User: A tyrosine flanked by two prolines sits in a loop of my target, an archaeal ribosomal protein eL8/eL30/eS12/Gadd45 domain-containing protein. What does this surface ask of a 93-residue minibinder?

Target: MDYNWELGRLKETGKFVLGEKTTKKLVKKGEVKAVLFANEPHLKSEFDQTKSPKFTVPLNSLQLGNLFGKPYPVSMIGVIDSGVSQFRENE

Starting binder: SVDLNDPKEVIVLVRNAVAKVTKEIGGSRSEIEDLSQFAFDNFDEILKEVKKGKSERELKKKFVEKGKEDDIDEDITRLFIKKIYKKLEKELN

The two are predicted to dock like this:
Amino acid sequence: MDYNWELGRLKETGKFVLGEKTTKKLVKKGEVKAVLFANEPHLKSEFDQTKSPKFTVPLNSLQLGNLFGKPYPVSMIGVIDSGVSQFRENE
Amino acid sequence: SVDLNDPKEVIVLVRNAVAKVTKEIGGSRSEIEDLSQFAFDNFDEILKEVKKGKSERELKKKFVEKGKEDDIDEDITRLFIKKIYKKLEKELN
Repeated sequence: MDYNWELGRLKETGKFVLGEKTTKKLVKKGEVKAVLFANEPHLKSEFDQTKSPKFTVPLNSLQLGNLFGKPYPVSMIGVIDSGVSQFRENE
Repeated sequence: SVDLNDPKEVIVLVRNAVAKVTKEIGGSRSEIEDLSQFAFDNFDEILKEVKKGKSERELKKKFVEKGKEDDIDEDITRLFIKKIYKKLEKELN
């Protein structure tokens, strides 16, 4: 998967939330199609415990935040609608 | 002094206010990220309200409600508003 391309497609055509707390809230409601994680070692336990479709993108949390136009780190993204991106359950 | 028209200096100002809050409360990484998101997403509105002459109490009332929508503890939001208001009042006077 070309992650820069797919993240751009998600940003332009998808529906999503940024941040761990907001993402977890939507996961509890069954409203996410996938969860994206920044590539940081401390997120491994959270990733392993996540049962939704999940991806680790090859960006640290600051880079991921910056890609979505934020001046703060983003460790987790909740995908509500993948749009034309590949961030969805593989069925 | 801080140039409030320089986006880089505004980023530093907001980050410093968040850092003061997290030092005081000892927040988790997740709580720090959530507060950072809230702080940056609302800074322009906070600055606008301070420029209109709104008091610290008026800001706390408004932004505690917005923080609740983002699942941020009321006391954390109040502390953030205290730190940012003090700095903005100093820079604008």

Reply: Every structure and outcome I describe is computed, so it is plausible but untested by experiment. Each step makes one or more swaps in the parent, the best binder so far, and only an improvement replaces it.

User: Does swapping glutamine 37 to tyrosine, in the binder's second helix, weaken or strengthen binding?

Reply: The starting binder has no reliable placement on the target, so its contacts, including those of Gln37, are unknown. The swap weakens predicted binding and is dropped.

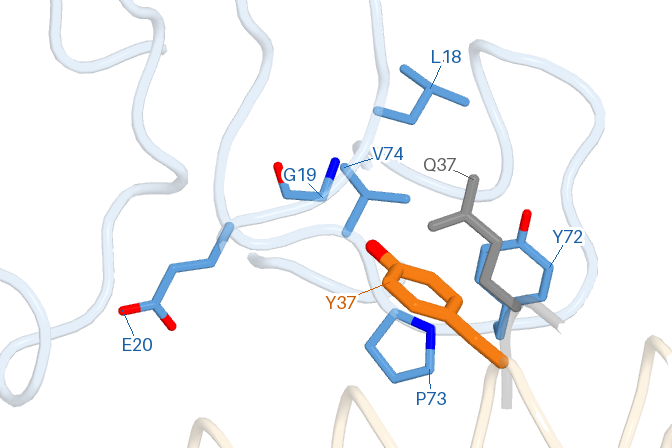
Glutamine 37 to tyrosine, with the old side chain gray, the new one orange, and target residues including Leu18, Gly19 and Tyr72 blue. Dashes in these pictures mark polar contacts in a single prediction; the text goes by what most predictions agree on, which may be fewer bonds.

User: How's binding affected by phenylalanine 40 to isoleucine, in the same helix?

Reply: Negatively, in the prediction. Losing the aromatic ring may matter, but neither version docks clearly enough to show why.

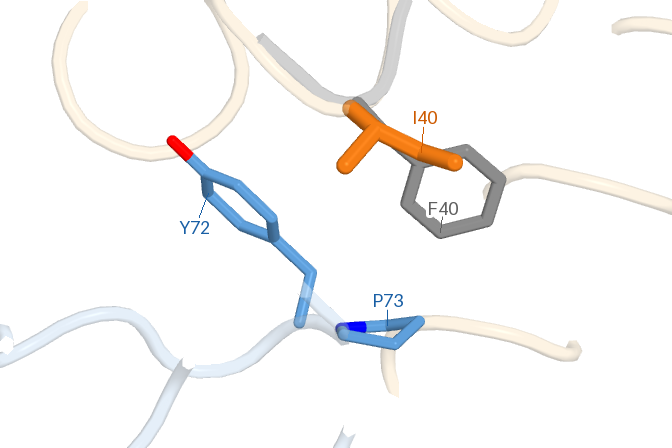
Phenylalanine 40 to isoleucine by target Tyr72 and Pro73, with the old binder laid onto the new pose.

User: With arginine 29 to methionine, early in that helix, does the binder hold on as well as before?

Reply: Yes, about as well, as modelled. Removing this positive charge leaves the placement unresolved, and the parent stays.

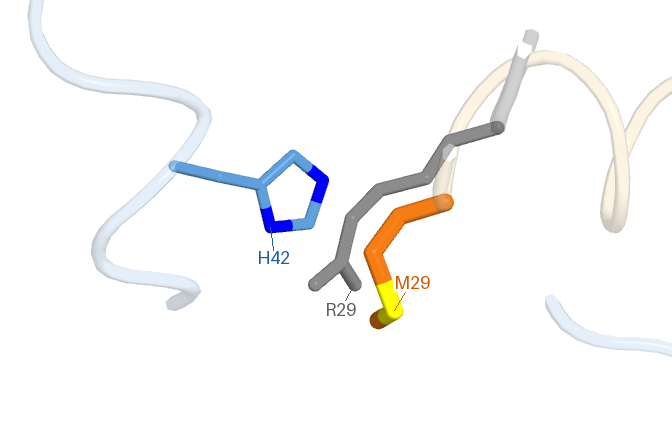
Arginine 29 to methionine near target His42.

User: Does pairing glutamate 33 to asparagine with aspartate 41 to isoleucine weaken or strengthen binding?

Reply: It weakens predicted binding. The second helix loses two acids at once, so neither swap can take the blame alone.

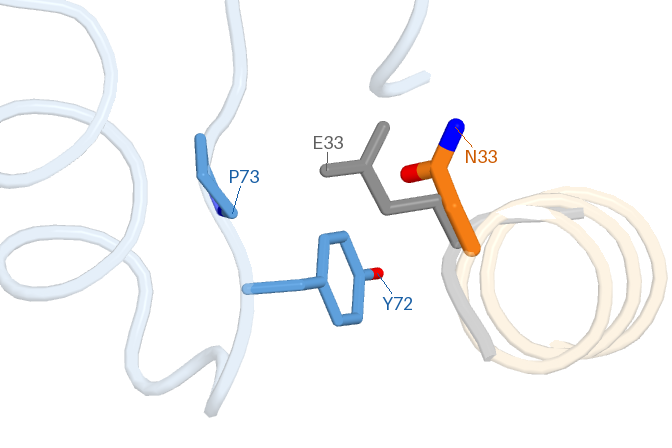
Glutamate 33 to asparagine by target Tyr72 and Pro73, with the old binder overlaid on the new pose.

User: How's binding affected by aspartate 34 to lysine, also in the second helix?

Reply: Negatively, by the computation. The charge reverses and the side chain lengthens, but there are no dependable contacts to explain the loss.

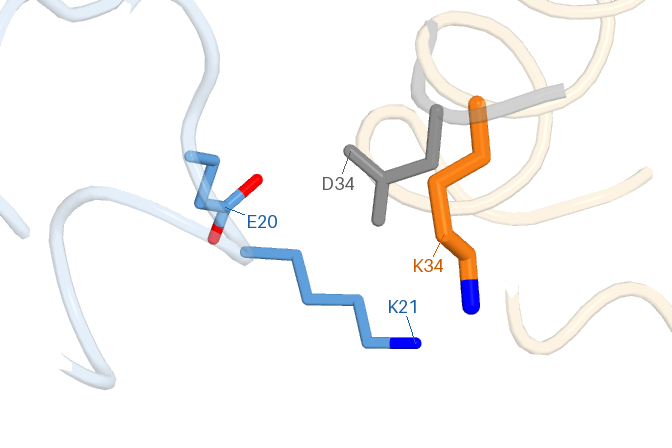
Aspartate 34 to lysine beside target Glu20 and Lys21.

User: Does the glutamate 33 to alanine variant still hold on as well?

Reply: No, it is expected to hold less well. This swap stands alone, which suggests the glutamate contributes something, even with its partners unknown.

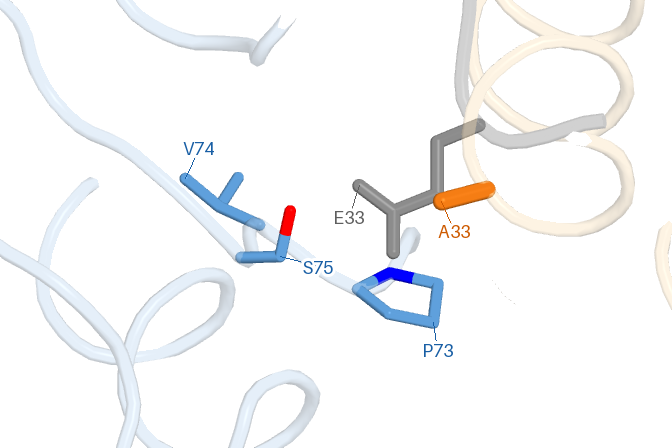
Glutamate 33 to alanine with target Pro73, Val74 and Ser75.

User: Does aspartate 34 to phenylalanine, with glutamate 69 to serine in the third helix, weaken or strengthen binding?

Reply: The pair weakens modelled binding. Bulk at binder position 34 could be unwelcome, but the docking is uncertain and either swap could be responsible.

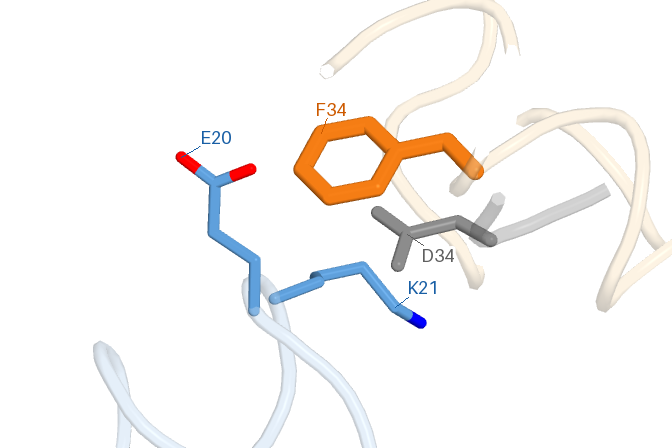
Aspartate 34 to phenylalanine near target Glu20 and Lys21.

User: How's binding affected by aspartate 70 to glutamine, in the third helix?

Reply: It isn't, really, in the prediction. That charge seems dispensable, but with nothing gained the parent keeps Asp70.

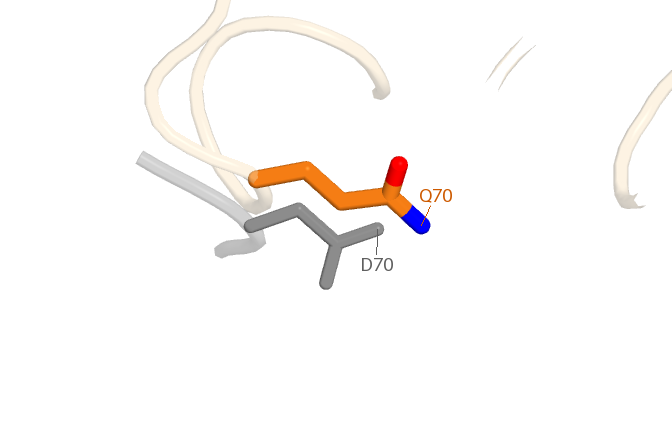
Aspartate 70 to glutamine, with no target residue close enough to draw.

User: With aspartate 41 to asparagine, does the binder keep its hold?

Reply: Yes, its computed hold is about the same. An amide of similar size apparently serves as well as the acid, and the parent is unchanged.

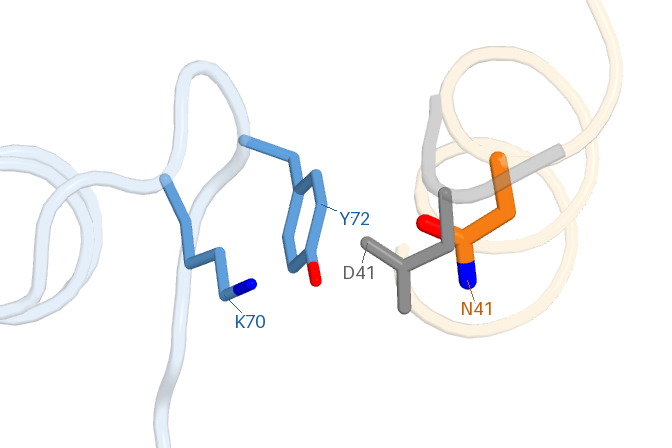
Aspartate 41 to asparagine beside target Lys70 and Tyr72.

User: Does serine 30 to aspartate weaken or strengthen binding?

Reply: It is predicted to weaken it. Another negative charge may not suit the already acidic second helix, though without a settled placement that is a guess.

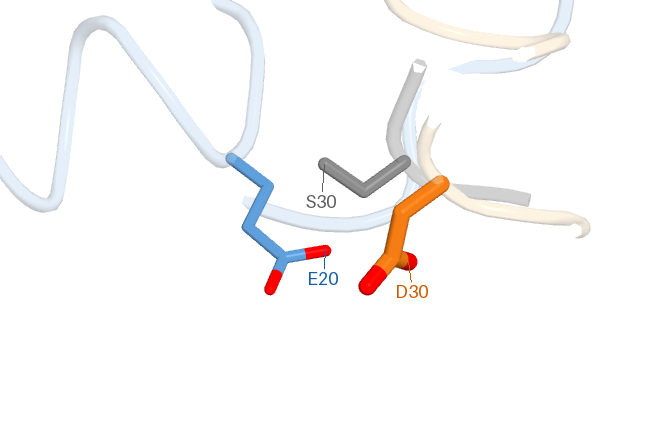
Serine 30 to aspartate near target Glu20.

User: How's binding affected by aspartate 71 to glutamate, in a binder loop?

Reply: Hardly at all, as modelled. The charge is preserved and the extra reach brings no evident benefit, so Asp71 stays.

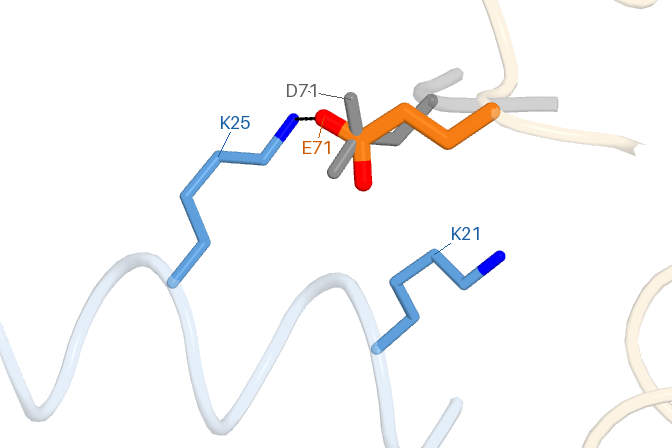
Aspartate 71 to glutamate with target Lys21 and Lys25.

User: Does the phenylalanine 40 to valine variant hold on as well as the parent?

Reply: No, its predicted hold is weaker. Both valine and isoleucine fall short, suggesting that a smaller, branched side chain cannot replace the ring's broad surface.

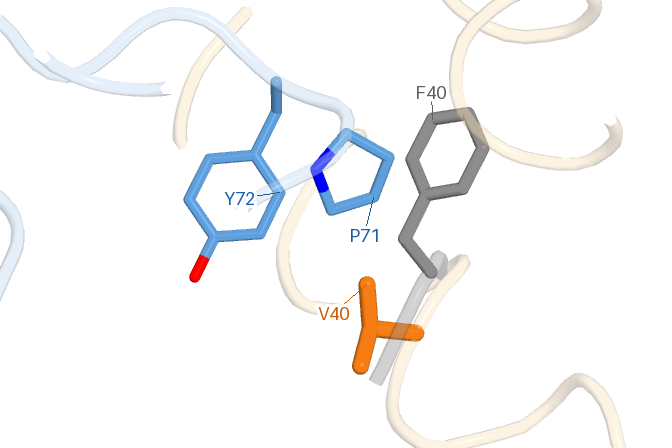
Phenylalanine 40 to valine by target Pro71 and Tyr72.

User: Does arginine 29 to tyrosine, together with glutamine 37 to methionine, weaken or strengthen binding?

Reply: Neither old residue has a known partner. The pair strengthens predicted binding and becomes the parent. The binder now has a defined placement, with its Tyr29 against target His42 and its Met37 against target Tyr72. A ring and a flexible nonpolar chain plausibly anchor two points along the helix, but neither swap is tested alone.

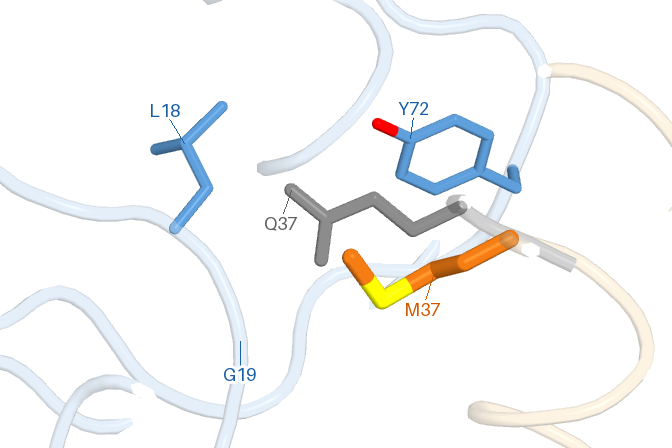
Glutamine 37 to methionine with target Leu18, Gly19 and Tyr72.

User: How's binding affected by isoleucine 11 to tryptophan, in the first helix?

Reply: The parent's Ile11 rests against target Pro71. Modelled binding suffers with the swap, and the placement becomes uncertain again. Tryptophan is probably too large for the space, so Ile11 stays.

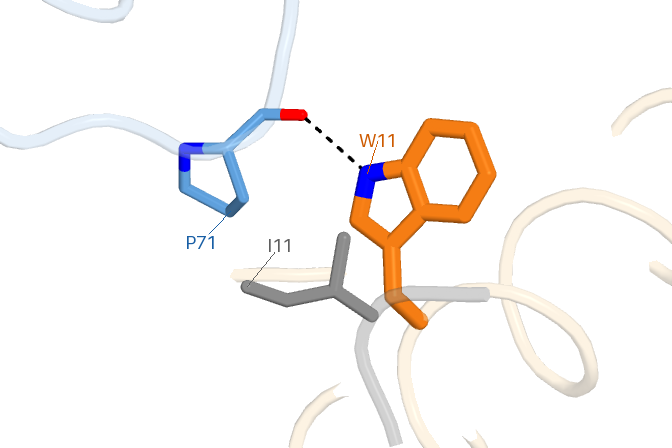
Isoleucine 11 to tryptophan beside target Pro71.

User: With aspartate 34 to alanine, does the binder hold on as well as before?

Reply: Binder Asp34 only grazes target Lys21. The variant is predicted to hold even better, and becomes the parent. Its Ala34 nestles against Lys21, and its Met37 gains contact with target Gly19. A small methyl group may let the helix sit closer, which would fit the earlier losses with lysine and phenylalanine, although those arise in a different parent.

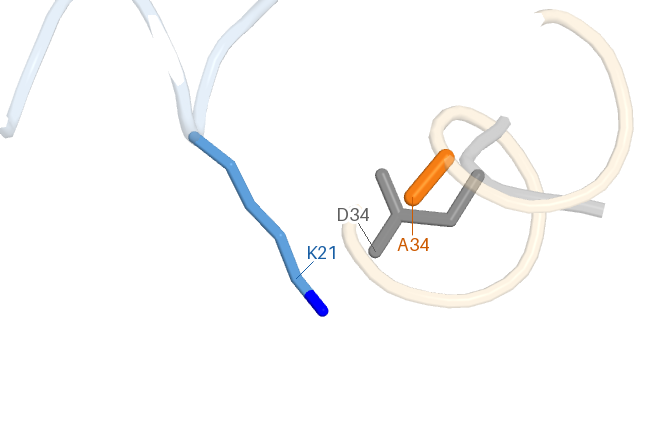
Aspartate 34 to alanine next to target Lys21.

User: Does arginine 15 to valine, plus methionine 37 to isoleucine, weaken or strengthen binding?

Reply: Arg15, in the binder's first helix, hydrogen-bonds to the backbone of target Pro71, while Met37 lies across target Leu18, Gly19 and Tyr72. The pair weakens computed binding and is dropped. Val15 finds no lasting partner and Ile37 reaches only Tyr72, although binder Ser30 and Glu33 gain contact with target Glu20 and Gly19, respectively. The lost hydrogen bond, the reduced packing or both could be responsible.

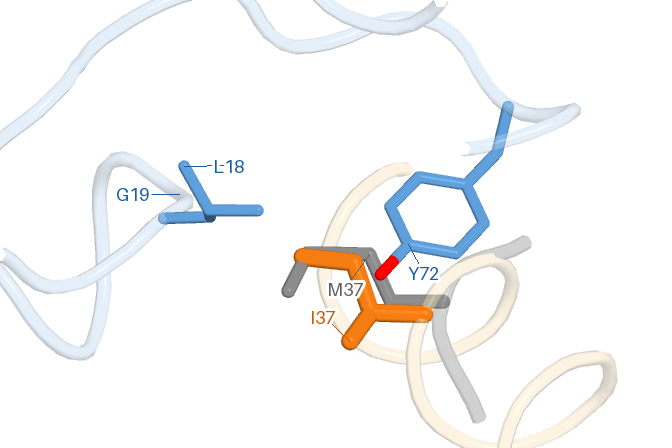
Methionine 37 to isoleucine with target Leu18, Gly19 and Tyr72.

User: How's binding affected by glutamate 31 to aspartate, in the second helix?

Reply: Binder Glu31 has no consistent contact with the target. The predicted effect is positive, so the swap is carried forward. Asp31 forms a salt bridge with target Lys21, perhaps because the shorter chain positions its charge better. Binder Ser30 now meets target Glu20, while binder Glu33 touches target Gly19 and loses a close approach to the like charge of Glu20.

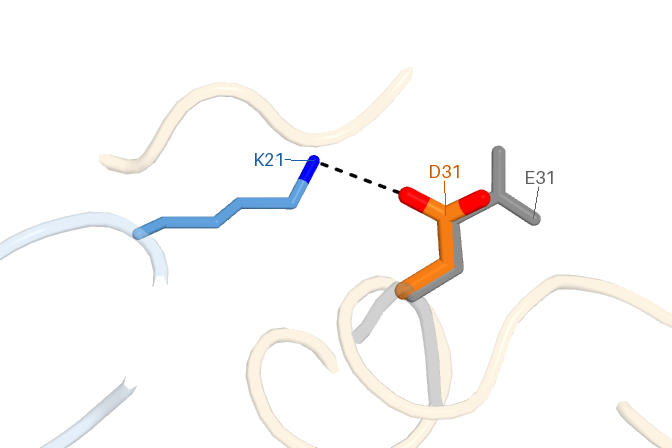
Glutamate 31 to aspartate beside target Lys21.

User: Does the glutamate 33 to lysine variant still hold on as well?

Reply: Besides touching Gly19, the parent's Glu33 hydrogen-bonds to the backbone of target Glu20 and Ser75, and to the Ser75 side chain. The variant is predicted to hold far less well, with no dependable placement, and is dropped. Lysine cannot accept hydrogen bonds as a carboxylate does, so it probably dismantles that network. The earlier alanine result and the pair containing asparagine fit this reading.

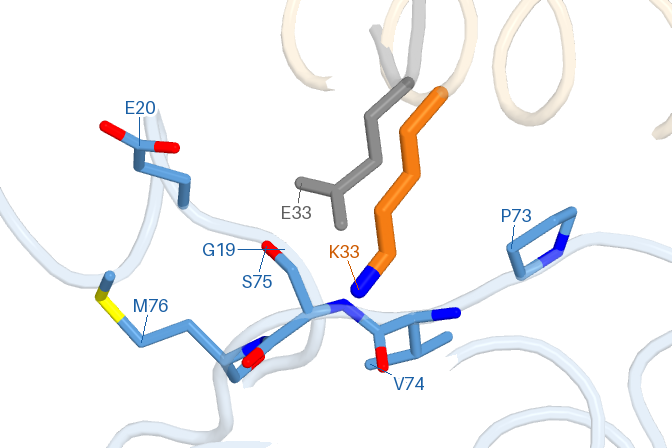
Glutamate 33 to lysine near target Gly19, Glu20 and Ser75, with the variant laid onto the parent's pose.

User: Does aspartate 41 to glutamate weaken or strengthen binding?

Reply: Binder Asp41 just brushes target Tyr72. The swap strengthens predicted binding and is kept. Glu41 forms a salt bridge with target Lys70, and both hydrogen-bonds to Tyr72 and leans on it. The extra carbon likely supplies reach that aspartate and asparagine lack. Meanwhile binder Glu33 trades its Gly19 contact for packing against target Val74 and Ser75, and binder Ser30 leaves target Glu20.

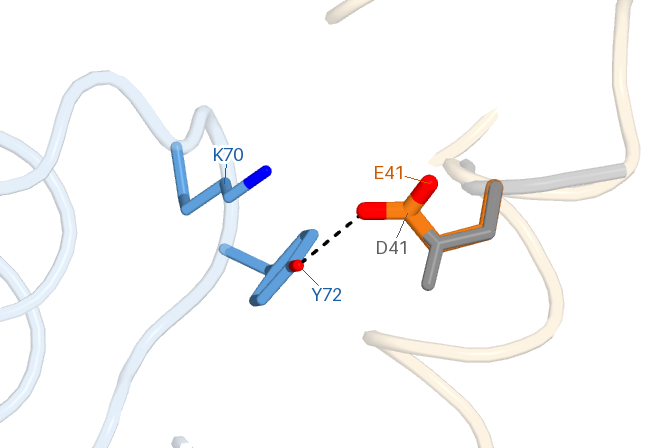
Aspartate 41 to glutamate with target Lys70 and Tyr72.

User: Which design comes out best overall?

Reply: The one combining arginine 29 to tyrosine, glutamate 31 to aspartate, aspartate 34 to alanine, glutamine 37 to methionine and aspartate 41 to glutamate. It is predicted to bind far better than the start, with a confidently modelled interface.

Final binder: SVDLNDPKEVIVLVRNAVAKVTKEIGGSYSDIEALSMFAFENFDEILKEVKKGKSERELKKKFVEKGKEDDIDEDITRLFIKKIYKKLEKELN

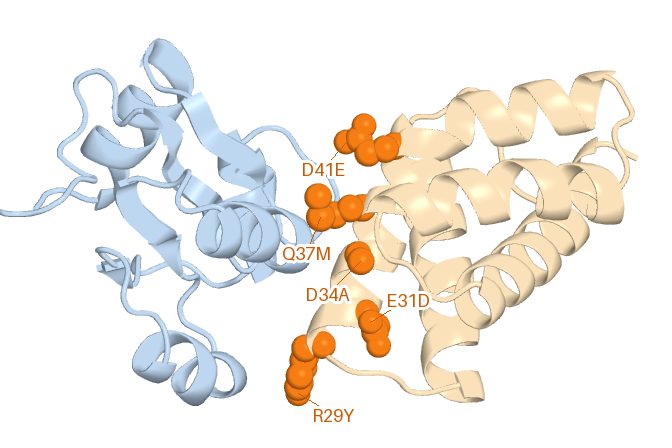
The whole final complex, with the target pale blue, the binder pale orange and side chains that differ from the start as orange spheres.

User: So what does this target want from a binder?

Reply: The predictions favor a helix that covers the target's Pro71 and Tyr72 with nonpolar side chains. The binder supplies an aromatic ring at Phe40 and a long, flexible chain at Met37, which also reaches target Leu18 and Gly19. Its Tyr29 rests on target His42, though that benefit cannot be separated from Met37's. From the first helix, Ile11 and Arg15 add packing and a backbone hydrogen bond at target Pro71.

Around that patch, they favor acids of suitable length. Binder Glu33 hydrogen-bonds to the target's backbone and Ser75, despite lying near the like charge of target Glu20 in the final model. Short Asp31 pairs with target Lys21, longer Glu41 with target Lys70 and Tyr72, and Asp71 with target Lys25. Binder position 34 does best as a small alanine.

The predictions argue against tryptophan at binder position 11, aspartate at 30, long or bulky residues at 34, tyrosine at 37, smaller branched residues at 40 and, above all, a positive charge in place of Glu33.